The starting design is a 71-residue minibinder that lays a short strand alongside a strand of its target, large ribosomal subunit protein bL17 from Pseudomonadota, and rests a helix on the neighbouring sheet surface.

Target sequence: MRHRCALRKLNRSSSHRLLMLRNMSNSLIEHEVIKTTLPKAKELRKFIEPVITLGKEGSLSNKRLAFNKLRNRGNVIKLFAELGPRYNERPGGYIRILKFGFRKSDNAPMALVELVDRPNLDLSDSDQMKS

Starting binder: DEDDPGEEEIDPKIFERFERLLKKYLGEEIKKNPNEGAELIIALWRAVKAGKVSPEKAAKLIAKYYKRRKQ

Co-folded model of the target and the binder:
């Protein structure tokens, strides 16, 4: 009461930001590659990396925490069945950000976000490219 | 690979070339599924960066893989 904050705006953007991050997280888990702006890619990395870490241990509490973040049962199942085991030996850094230029409409810096070590198109075997 | 996870850059001119190559062999299919299009761009870029195939050959192989996956 002795000191007032100069607040002009309410917290109206925080629910949009959370919904955006949740939607992008679900897209990333489902497709393992998404296209977005560079600032959103960096925010997504901060949001999704702890969620992937949850997937490394399939406890009920971790599954409930992951569902609270994602609100998508299919993606939670994939997180614990595929992503957790995939990154079990990796301490972090599950995300690669690839900058590729600017969007024409608003000149926003753009990026691709991918999960590392993807089995289908990471081509670590290189067999599909050689045939 | 995963030995350098973080931020990289694809030259925007190279990115546009890769989009045109994939459109050549897949048509408008990649625009219908923008996340799948992004996946194919990354595969193409890595194949070309490795230096084992030409961009045109890599795009043809990736397009065949994508069409087979969709069937």
């Amino acid at each position: 009461m002795r000191h007032r904050c100069a607040l002009r705006k309410l917290n109206r953007s925080s629910s949009h930001r959370l919904l955006m991050l949740r939607n992008m997280s679900n897209s990333l888990i489902e497709h393992e590659v998404i296209k977005t702006t560079l600032p959103k890619a960096k925010e997504l990395r901060k949001f999704i990396e702890p969620v992937i870490t949850l997937g490394k241990e399939g406890s009920l509490s971790n599954k409930r925490l992951a569902f609270n973040k994602l609100r998508n049962r299919g993606n939670v199942i994939k997180l614990f069945a595929e992503l957790g085991p995939r990154y079990n030996e990796r301490p972090g850094g599950y995300i690669r950000i690839l900058k590729f230029g600017f969007r024409k409409s608003d000149n926003a810096p753009m990026a691709l976000v991918e999960l590392v070590d993807r089995p289908n198109l990471d081509l670590s075997d290189s067999d599909q490219m050689k045939s | 690979d995963e030995d350098d996870p973080g931020e990289e850059e694809i030259d925007p001119k190279i990115f546009e070339r890769f989009e045109r190559l994939l459109k050549k062999y897949l048509g408008e299919e990649i625009k219908k599924n923008p996340n799948e299009g992004a996946e194919l761009i990354i595969a193409l870029w890595r194949a070309v960066k490795a230096g084992k195939v030409s961009p045109e050959k890599a795009a043809k192989l990736i397009a065949k893989y994508y069409k087979r996956r969709k069937q």

All structures here are computed, and every change in binding is a prediction rather than a measurement.

The backbone of binder residues 6 to 10 pairs with target Ile97 and Lys99. On the binder's third helix, Ile42 sits among target Val33, Leu98, Leu112 and Glu114, while the fourth helix reaches a target loop at Leu121. Each mutant is made from the best design so far, called the parent, and compared with it.

## Mutant 1: F15D and I42R

Phe15, in the binder's first helix, rests on target Phe100, and binder Ile42 covers the patch around target Leu98. For the double mutant, predicted affinity declines sharply. No reliable bound arrangement emerges. Placing charges against largely nonpolar surfaces is the likely cost, though either swap could be responsible.

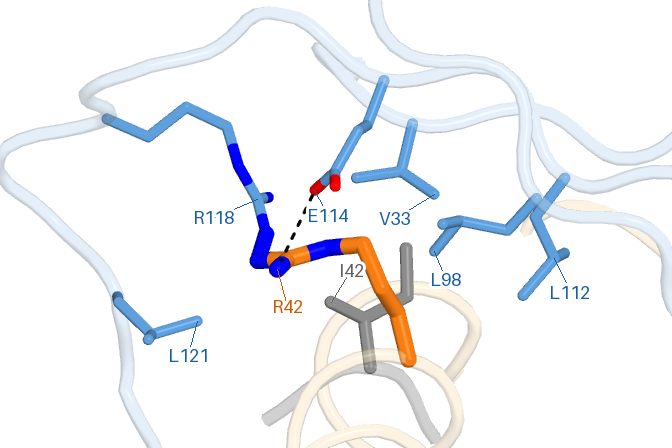
I42R beside target Val33, Leu98, Leu112 and Glu114, with the old side chain gray, the new one orange and target residues blue. Dashes in these pictures mark polar contacts in a single prediction; the text follows the consensus of the predictions, so the two can differ.

## Mutant 2: P5E, E9Y and E39Q

Binder Pro5 grazes the target near Arg96, binder Glu9 lies against target Lys99, and binder Glu39 meets target Val33 and forms a salt bridge with Arg118. Compared with the parent, these swaps are predicted to reduce affinity. The binder's placement becomes uncertain, so loss of that charge pair is only a possible cause.

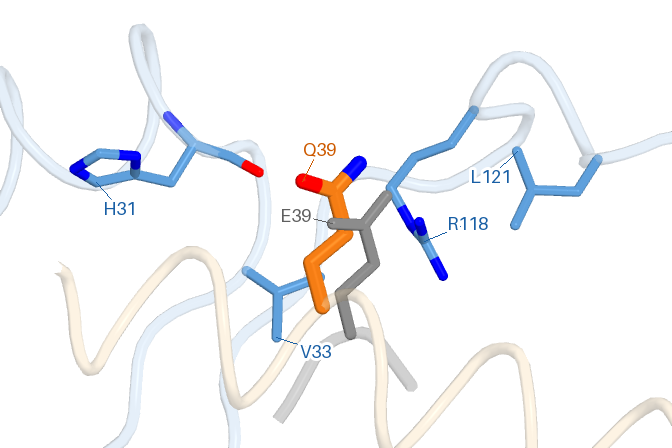
E39Q near target His31, Val33, Arg118 and Leu121.

## Mutant 3: E8T

Glu8, in the binder's strand, shares backbone hydrogen bonds with target Ile97 and Lys99 and touches Leu98. With threonine here, the modelled interface binds worse. Threonine generally suits strands, and without a dependable structure the loss remains unexplained.

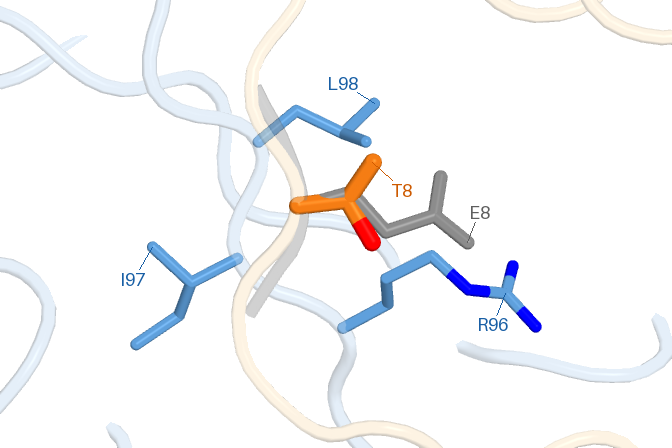
E8T opposite target Arg96, Ile97 and Leu98.

## Mutant 4: G6N and E9T

Gly6, just before the binder's strand, bonds to the backbone of target Ile97, and binder Glu9 leans on target Lys99. The prediction classes this mutant as affinity-enhancing, and it becomes the parent. Both contacts persist, Asn6 adds a hydrogen bond to the backbone of target Gly93, and binder Glu7 and Glu19 gain salt bridges to target Lys99 and Lys35. The added bond and threonine's preference for strands may both steady the pairing.

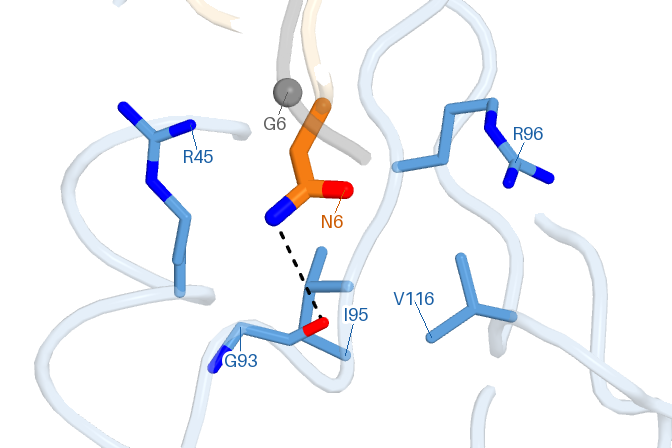
G6N among target Arg45, Gly93, Ile95, Arg96 and Val116.

## Mutant 5: Y65S

Tyr65, on the binder's fourth helix, lies against target Leu121. With Y65S, the binder is expected to bind more tightly, and the swap is kept. Ser65 retains the contact and adds a hydrogen bond to the backbone of target Asp122, which plausibly helps hold the loop.

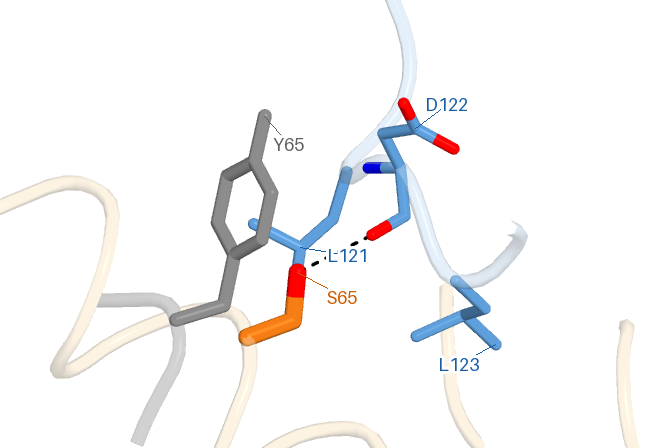
Y65S beside target Leu121, Asp122 and Leu123.

## Mutant 6: A38M

Ala38, on the binder's third helix, only brushes target Val33 and Leu112. Given A38M, the mutant is expected to fall far short of the parent in binding. Methionine reaches target Val33, Ile34, Lys35 and Leu112, but binder Ile10 loses target Leu98 and binder Asn35 loses target Ile34. The longer side chain probably disturbs how the binder seats.

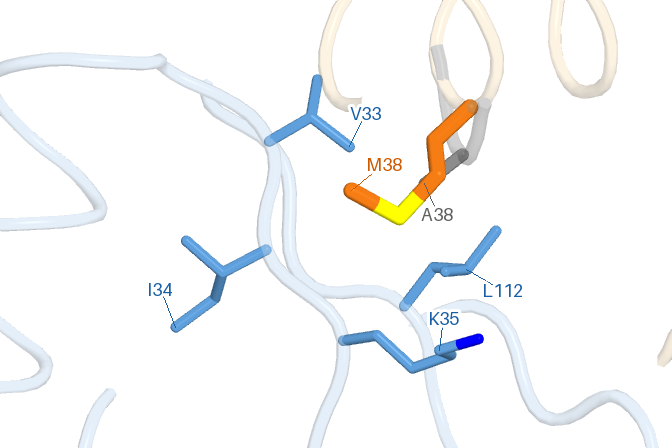
A38M against target Val33, Ile34, Lys35 and Leu112.

## Mutant 7: R46H and S65K

Arg46, on the binder's third helix, pairs with target Glu114 near the like charges of Arg96 and Arg118; binder Ser65 holds target Leu121 and Asp122. For this mutant, predicted affinity holds about steady, and the parent stays. Lys65 adds a salt bridge to target Asp127, while His46 gives up the Glu114 bridge for a hydrogen bond to target Asp122. Gains and losses may cancel.

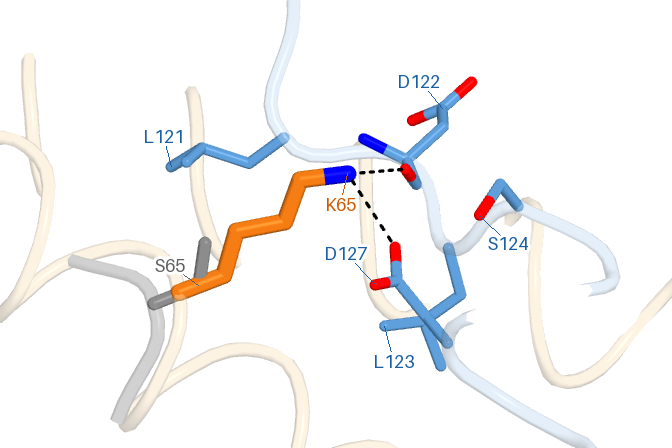
S65K along target Leu121 to Ser124 and Asp127.

## Mutant 8: N6D and I62F

Binder Asn6 bonds to target Gly93, and Ile62, on the binder's fourth helix, touches target Leu121 and Leu123. The pair is predicted to reduce affinity greatly. Asp6 loses the Gly93 bond and lies near the negative charge of target Glu49, while Phe62 trades both leucines for target Asp122. Either repulsion or poorer nonpolar packing could account for the drop.

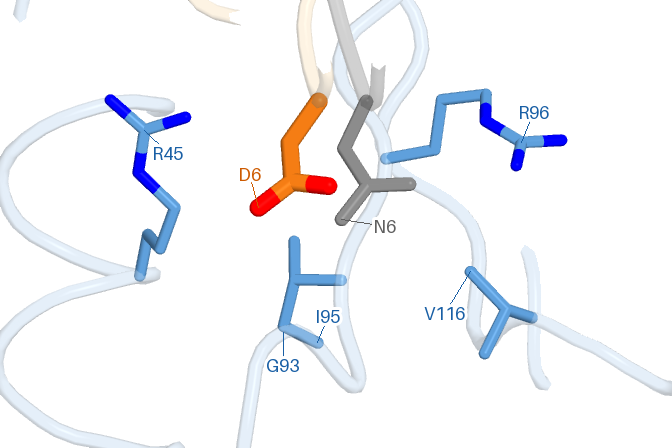
N6D near target Arg45, Gly93, Ile95, Arg96 and Val116.

## Mutant 9: E8Q and R46H

In the parent, binder Glu8 forms a salt bridge with target Arg96, and binder Arg46 forms one with target Glu114. The mutant's interface is computed to bind far worse. Gln8 keeps the backbone pairing and touches target Leu98, and His46 hydrogen-bonds to target Glu114. Giving up both charge pairs at once may be too costly.

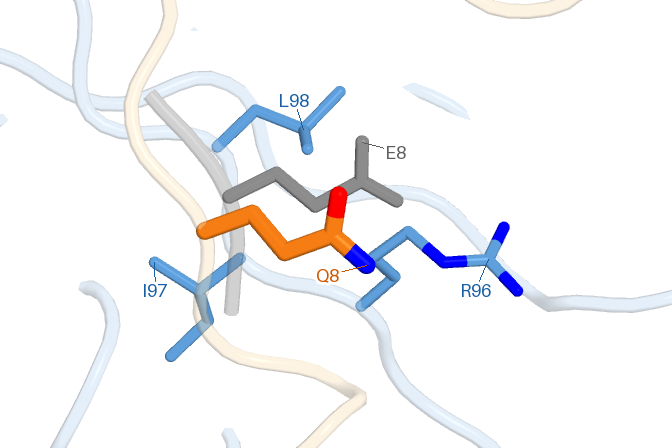
E8Q beside target Arg96, Ile97 and Leu98.

## Mutant 10: E8Q and S65L

Binder Glu8 again starts paired with target Arg96, and binder Ser65 with the backbone of target Asp122. This mutant is predicted to be affinity-enhancing, and both swaps carry forward. Those links give way to packing: Gln8 meets target Leu98, Leu65 spans target Leu121 and Leu123, and binder Ile10 and Leu61 gain target Phe100 and Leu123, respectively. Broader nonpolar contact may explain the gain, and the contrast with mutant 9 suggests that the swap accompanying E8Q matters greatly.

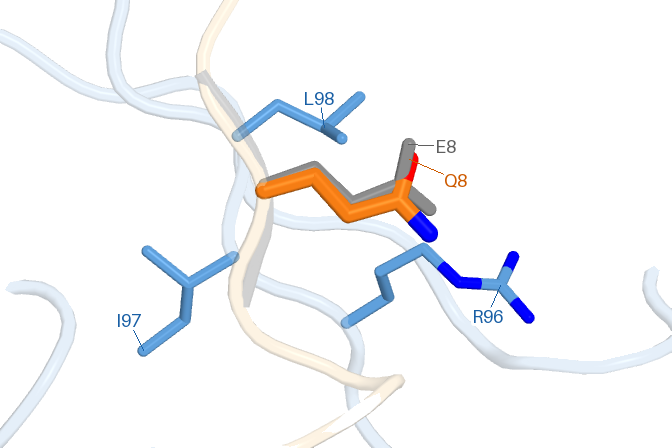
E8Q across from target Arg96, Ile97 and Leu98.

## Mutant 11: A43P and Y66F

Ala43, in the binder's third helix, has no lasting target contact in this parent, and binder Tyr66 skims target Leu121. With these swaps, the binder is expected to bind much less tightly. Pro43 touches target Leu121, while Phe66 finds no steady partner. Proline lacks the backbone hydrogen that a helix uses, so distortion is a reasonable suspicion.

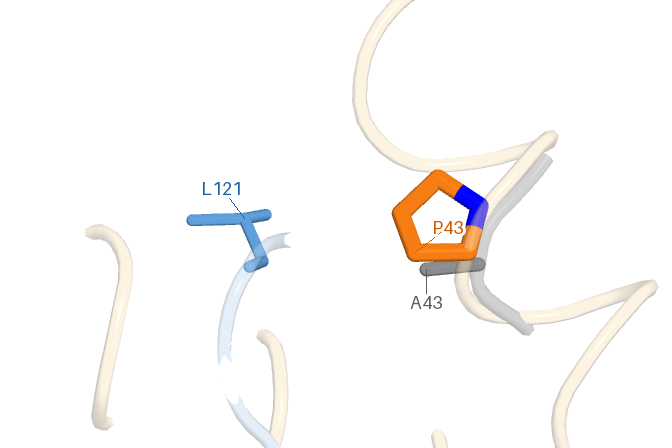
A43P next to target Leu121.

## Mutant 12: A38M

In the present parent, binder Ala38 sits against target Leu112. Given methionine, the mutant is expected to trail the parent in binding by a wide margin. Met38 contacts target Val33, Ile34 and Lys35 but leaves Leu112, and binder Pro12 loses target Gly101. The same result in two backgrounds suggests that there is little room here.

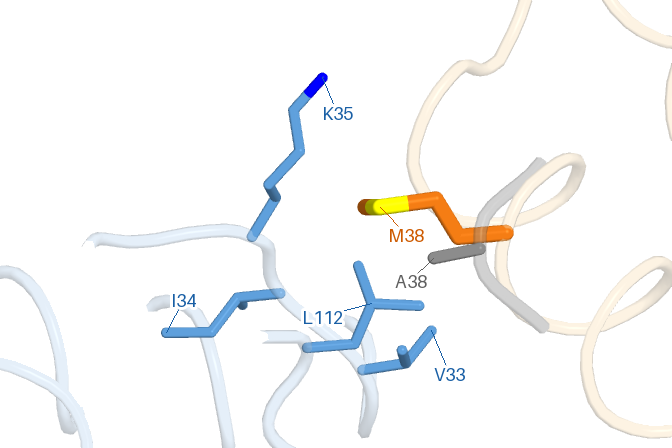
A38M among target Val33, Ile34, Lys35 and Leu112.

## Mutant 13: N6K, T9Y and R46H

Binder Asn6, Thr9 and Arg46 engage target Gly93, Lys99 and Glu114, respectively. For the triple mutant, computed affinity declines steeply. Lys6 loses the Gly93 hydrogen bond and approaches the positive charge of target Arg90. Tyr9 still meets target Lys99, and His46 replaces the salt bridge with a hydrogen bond. Less favorable electrostatics may contribute, but no swap is isolated.

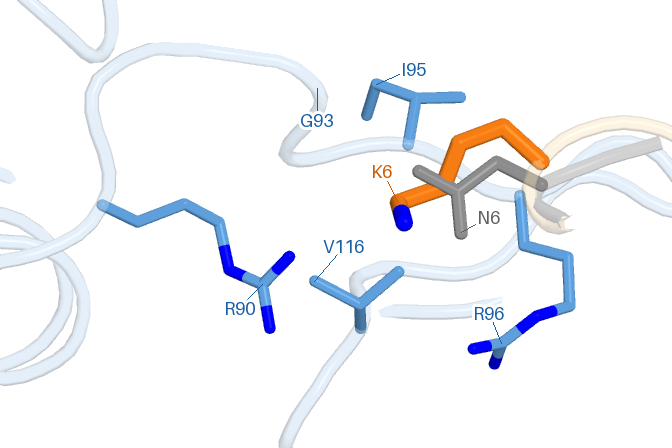
N6K near target Arg90, Gly93, Ile95, Arg96 and Val116.

## Mutant 14: I42T and R46H

Binder Ile42 nestles against target Leu98, Leu112 and Glu114, and binder Arg46 pairs with that same glutamate. Relative to the parent, the swaps are predicted to weaken affinity severely. Thr42 keeps those neighbours and hydrogen-bonds to target Arg118, while His46 bonds to target Arg96 and Glu114. The new bonds apparently fail to repay the loss of nonpolar bulk and a salt bridge.

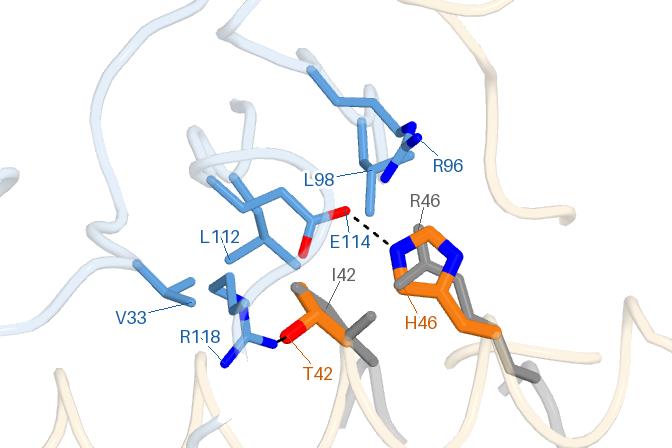
I42T and R46H over target Val33, Arg96, Leu98, Leu112, Glu114 and Arg118.

## Mutant 15: N6Y, L61V and R69W

Binder Asn6 bonds to target Gly93, while Leu61 and Arg69, on the binder's fourth helix, touch target Leu123 and Leu121. The modelled interface of this mutant binds worse. Tyr6 hydrogen-bonds to target Arg90 instead, Val61 shifts to target Met129, and Trp69 makes no persistent contact. A looser hold on the loop's leucines is one plausible cause.

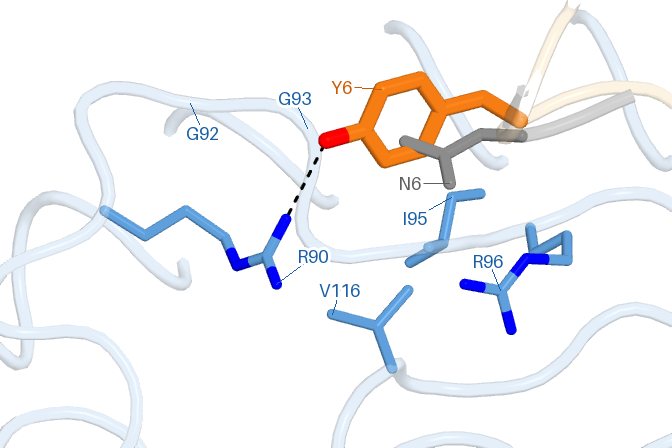
N6Y beside target Arg90, Gly93 and Val116.

## Mutant 16: D4I and P12V

Asp4, in the binder's opening loop, has no regular target partner; Pro12, in its first helix, rests on target Phe100 and Gly101. With both swapped, predicted binding falls far short of the parent's. Ile4 merely grazes target Arg45, and Val12 makes only glancing contact with target Phe100 to Phe102. Proline's compact ring may fit this surface better.

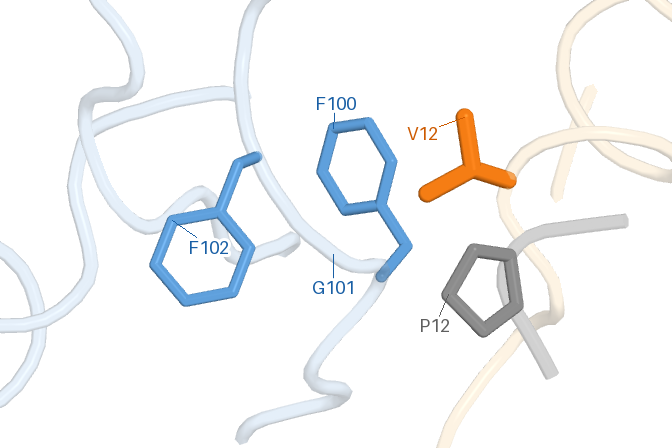
P12V against target Phe100, Gly101 and Phe102.

## Mutant 17: N6T, Q8L and P12M

Binder Asn6 bonds to target Gly93, binder Gln8 touches target Leu98, and binder Pro12 covers target Phe100 and Gly101. The prediction classes this mutant as strongly affinity-reducing. Backbone pairing survives and Met12 keeps proline's partners, but Thr6 lacks the Gly93 bond, and binder Leu8 and Ile42 are both out of contact with target Leu98. Strand pairing alone seems insufficient.

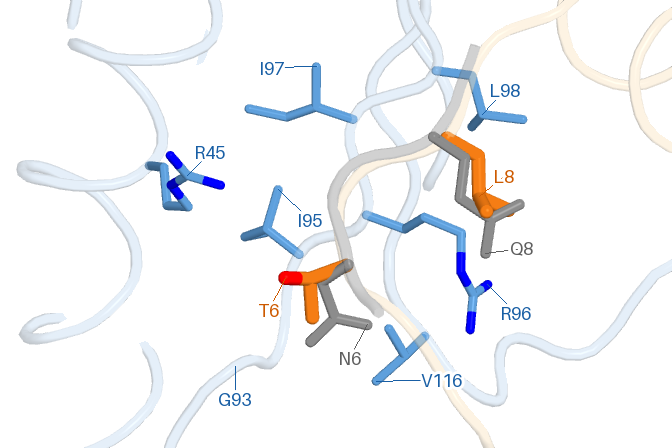
N6T and Q8L alongside target Gly93 and Ile95 to Leu98.

## Mutant 18: N35F, K57R and L65K

Asn35, on the binder's third helix, touches target His31 and Ile34. On its fourth, Lys57 brushes target Lys130, and Leu65 spans target Leu121 and Leu123. With these swaps, the binder is expected to bind more tightly, and all are kept. Phe35 offers the same neighbours a larger surface, and Arg57 bonds to the backbone of target Gln128 and Lys130. Lys65 retains target Leu121, bonds to the Asp122 backbone and forms a salt bridge with Asp127; binder Arg46 gains one with target Asp122. Firmer anchoring of the target's tail may help, though the swaps cannot be credited separately.

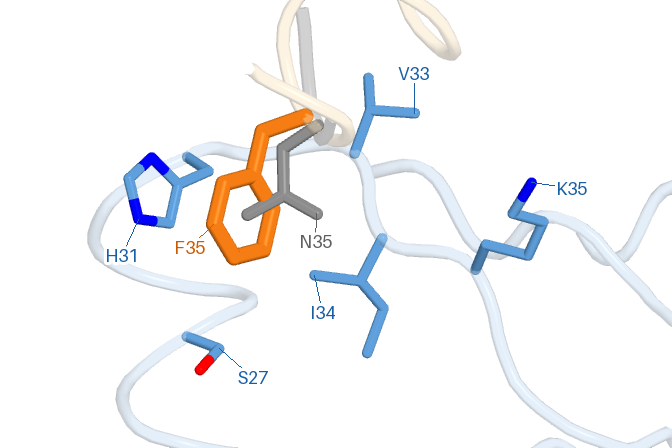
N35F near target Ser27, His31, Val33, Ile34 and Lys35.

## What the target asks of a binder

Mutant 18 is the best design overall. It carries G6N, E8Q, E9T, N35F, K57R and Y65K, has a confidently modelled interface, and is predicted to bind far better than the start.

Final binder: DEDDPNEQTIDPKIFERFERLLKKYLGEEIKKNPFEGAELIIALWRAVKAGKVSPERAAKLIAKKYKRRKQ

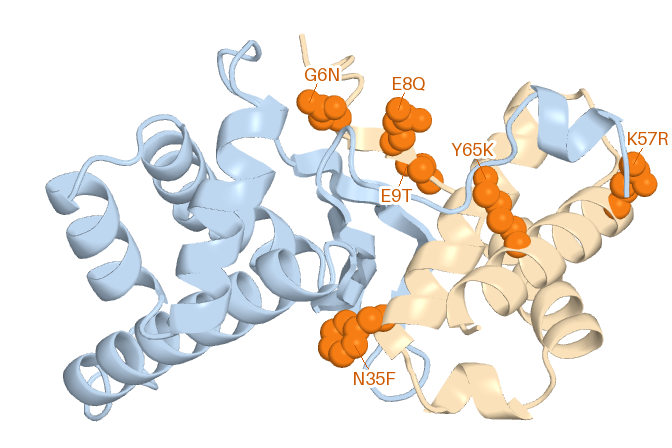
The final complex, with the target pale blue, the binder pale orange and side chains that differ from the start as orange spheres.

The predictions favor a binder strand paired with target Ile97 and Lys99, with asparagine at binder position 6 to reach the backbone of target Gly93. Glutamine at 8 and threonine at 9 suit that strand, although neither is tested alone. Next to it, binder Ile10, Pro12 and Phe15 supply nonpolar cover for target Leu98 and Phe100.

On the binder's third helix, they favor a small residue at 38, a hydrophobic one at 42, and Glu39 and Arg46 opposite target Arg118 and Glu114, with room for phenylalanine at 35. The fourth helix does best with Leu61 and Ile62 against target Leu123 and Arg57 reaching the tail's backbone. Binder position 65 accepts serine, leucine or lysine, each of which keeps target Leu121 and adds a further hold nearby.

The clearest swaps to avoid are A38M and E8T, each predicted to weaken binding on its own. Combined swaps also argue, less directly, against charge at binder positions 6 and 15, polar residues at 42, proline at 43 and histidine at 46. New contacts are no guarantee of better predicted binding, especially when they displace existing ones.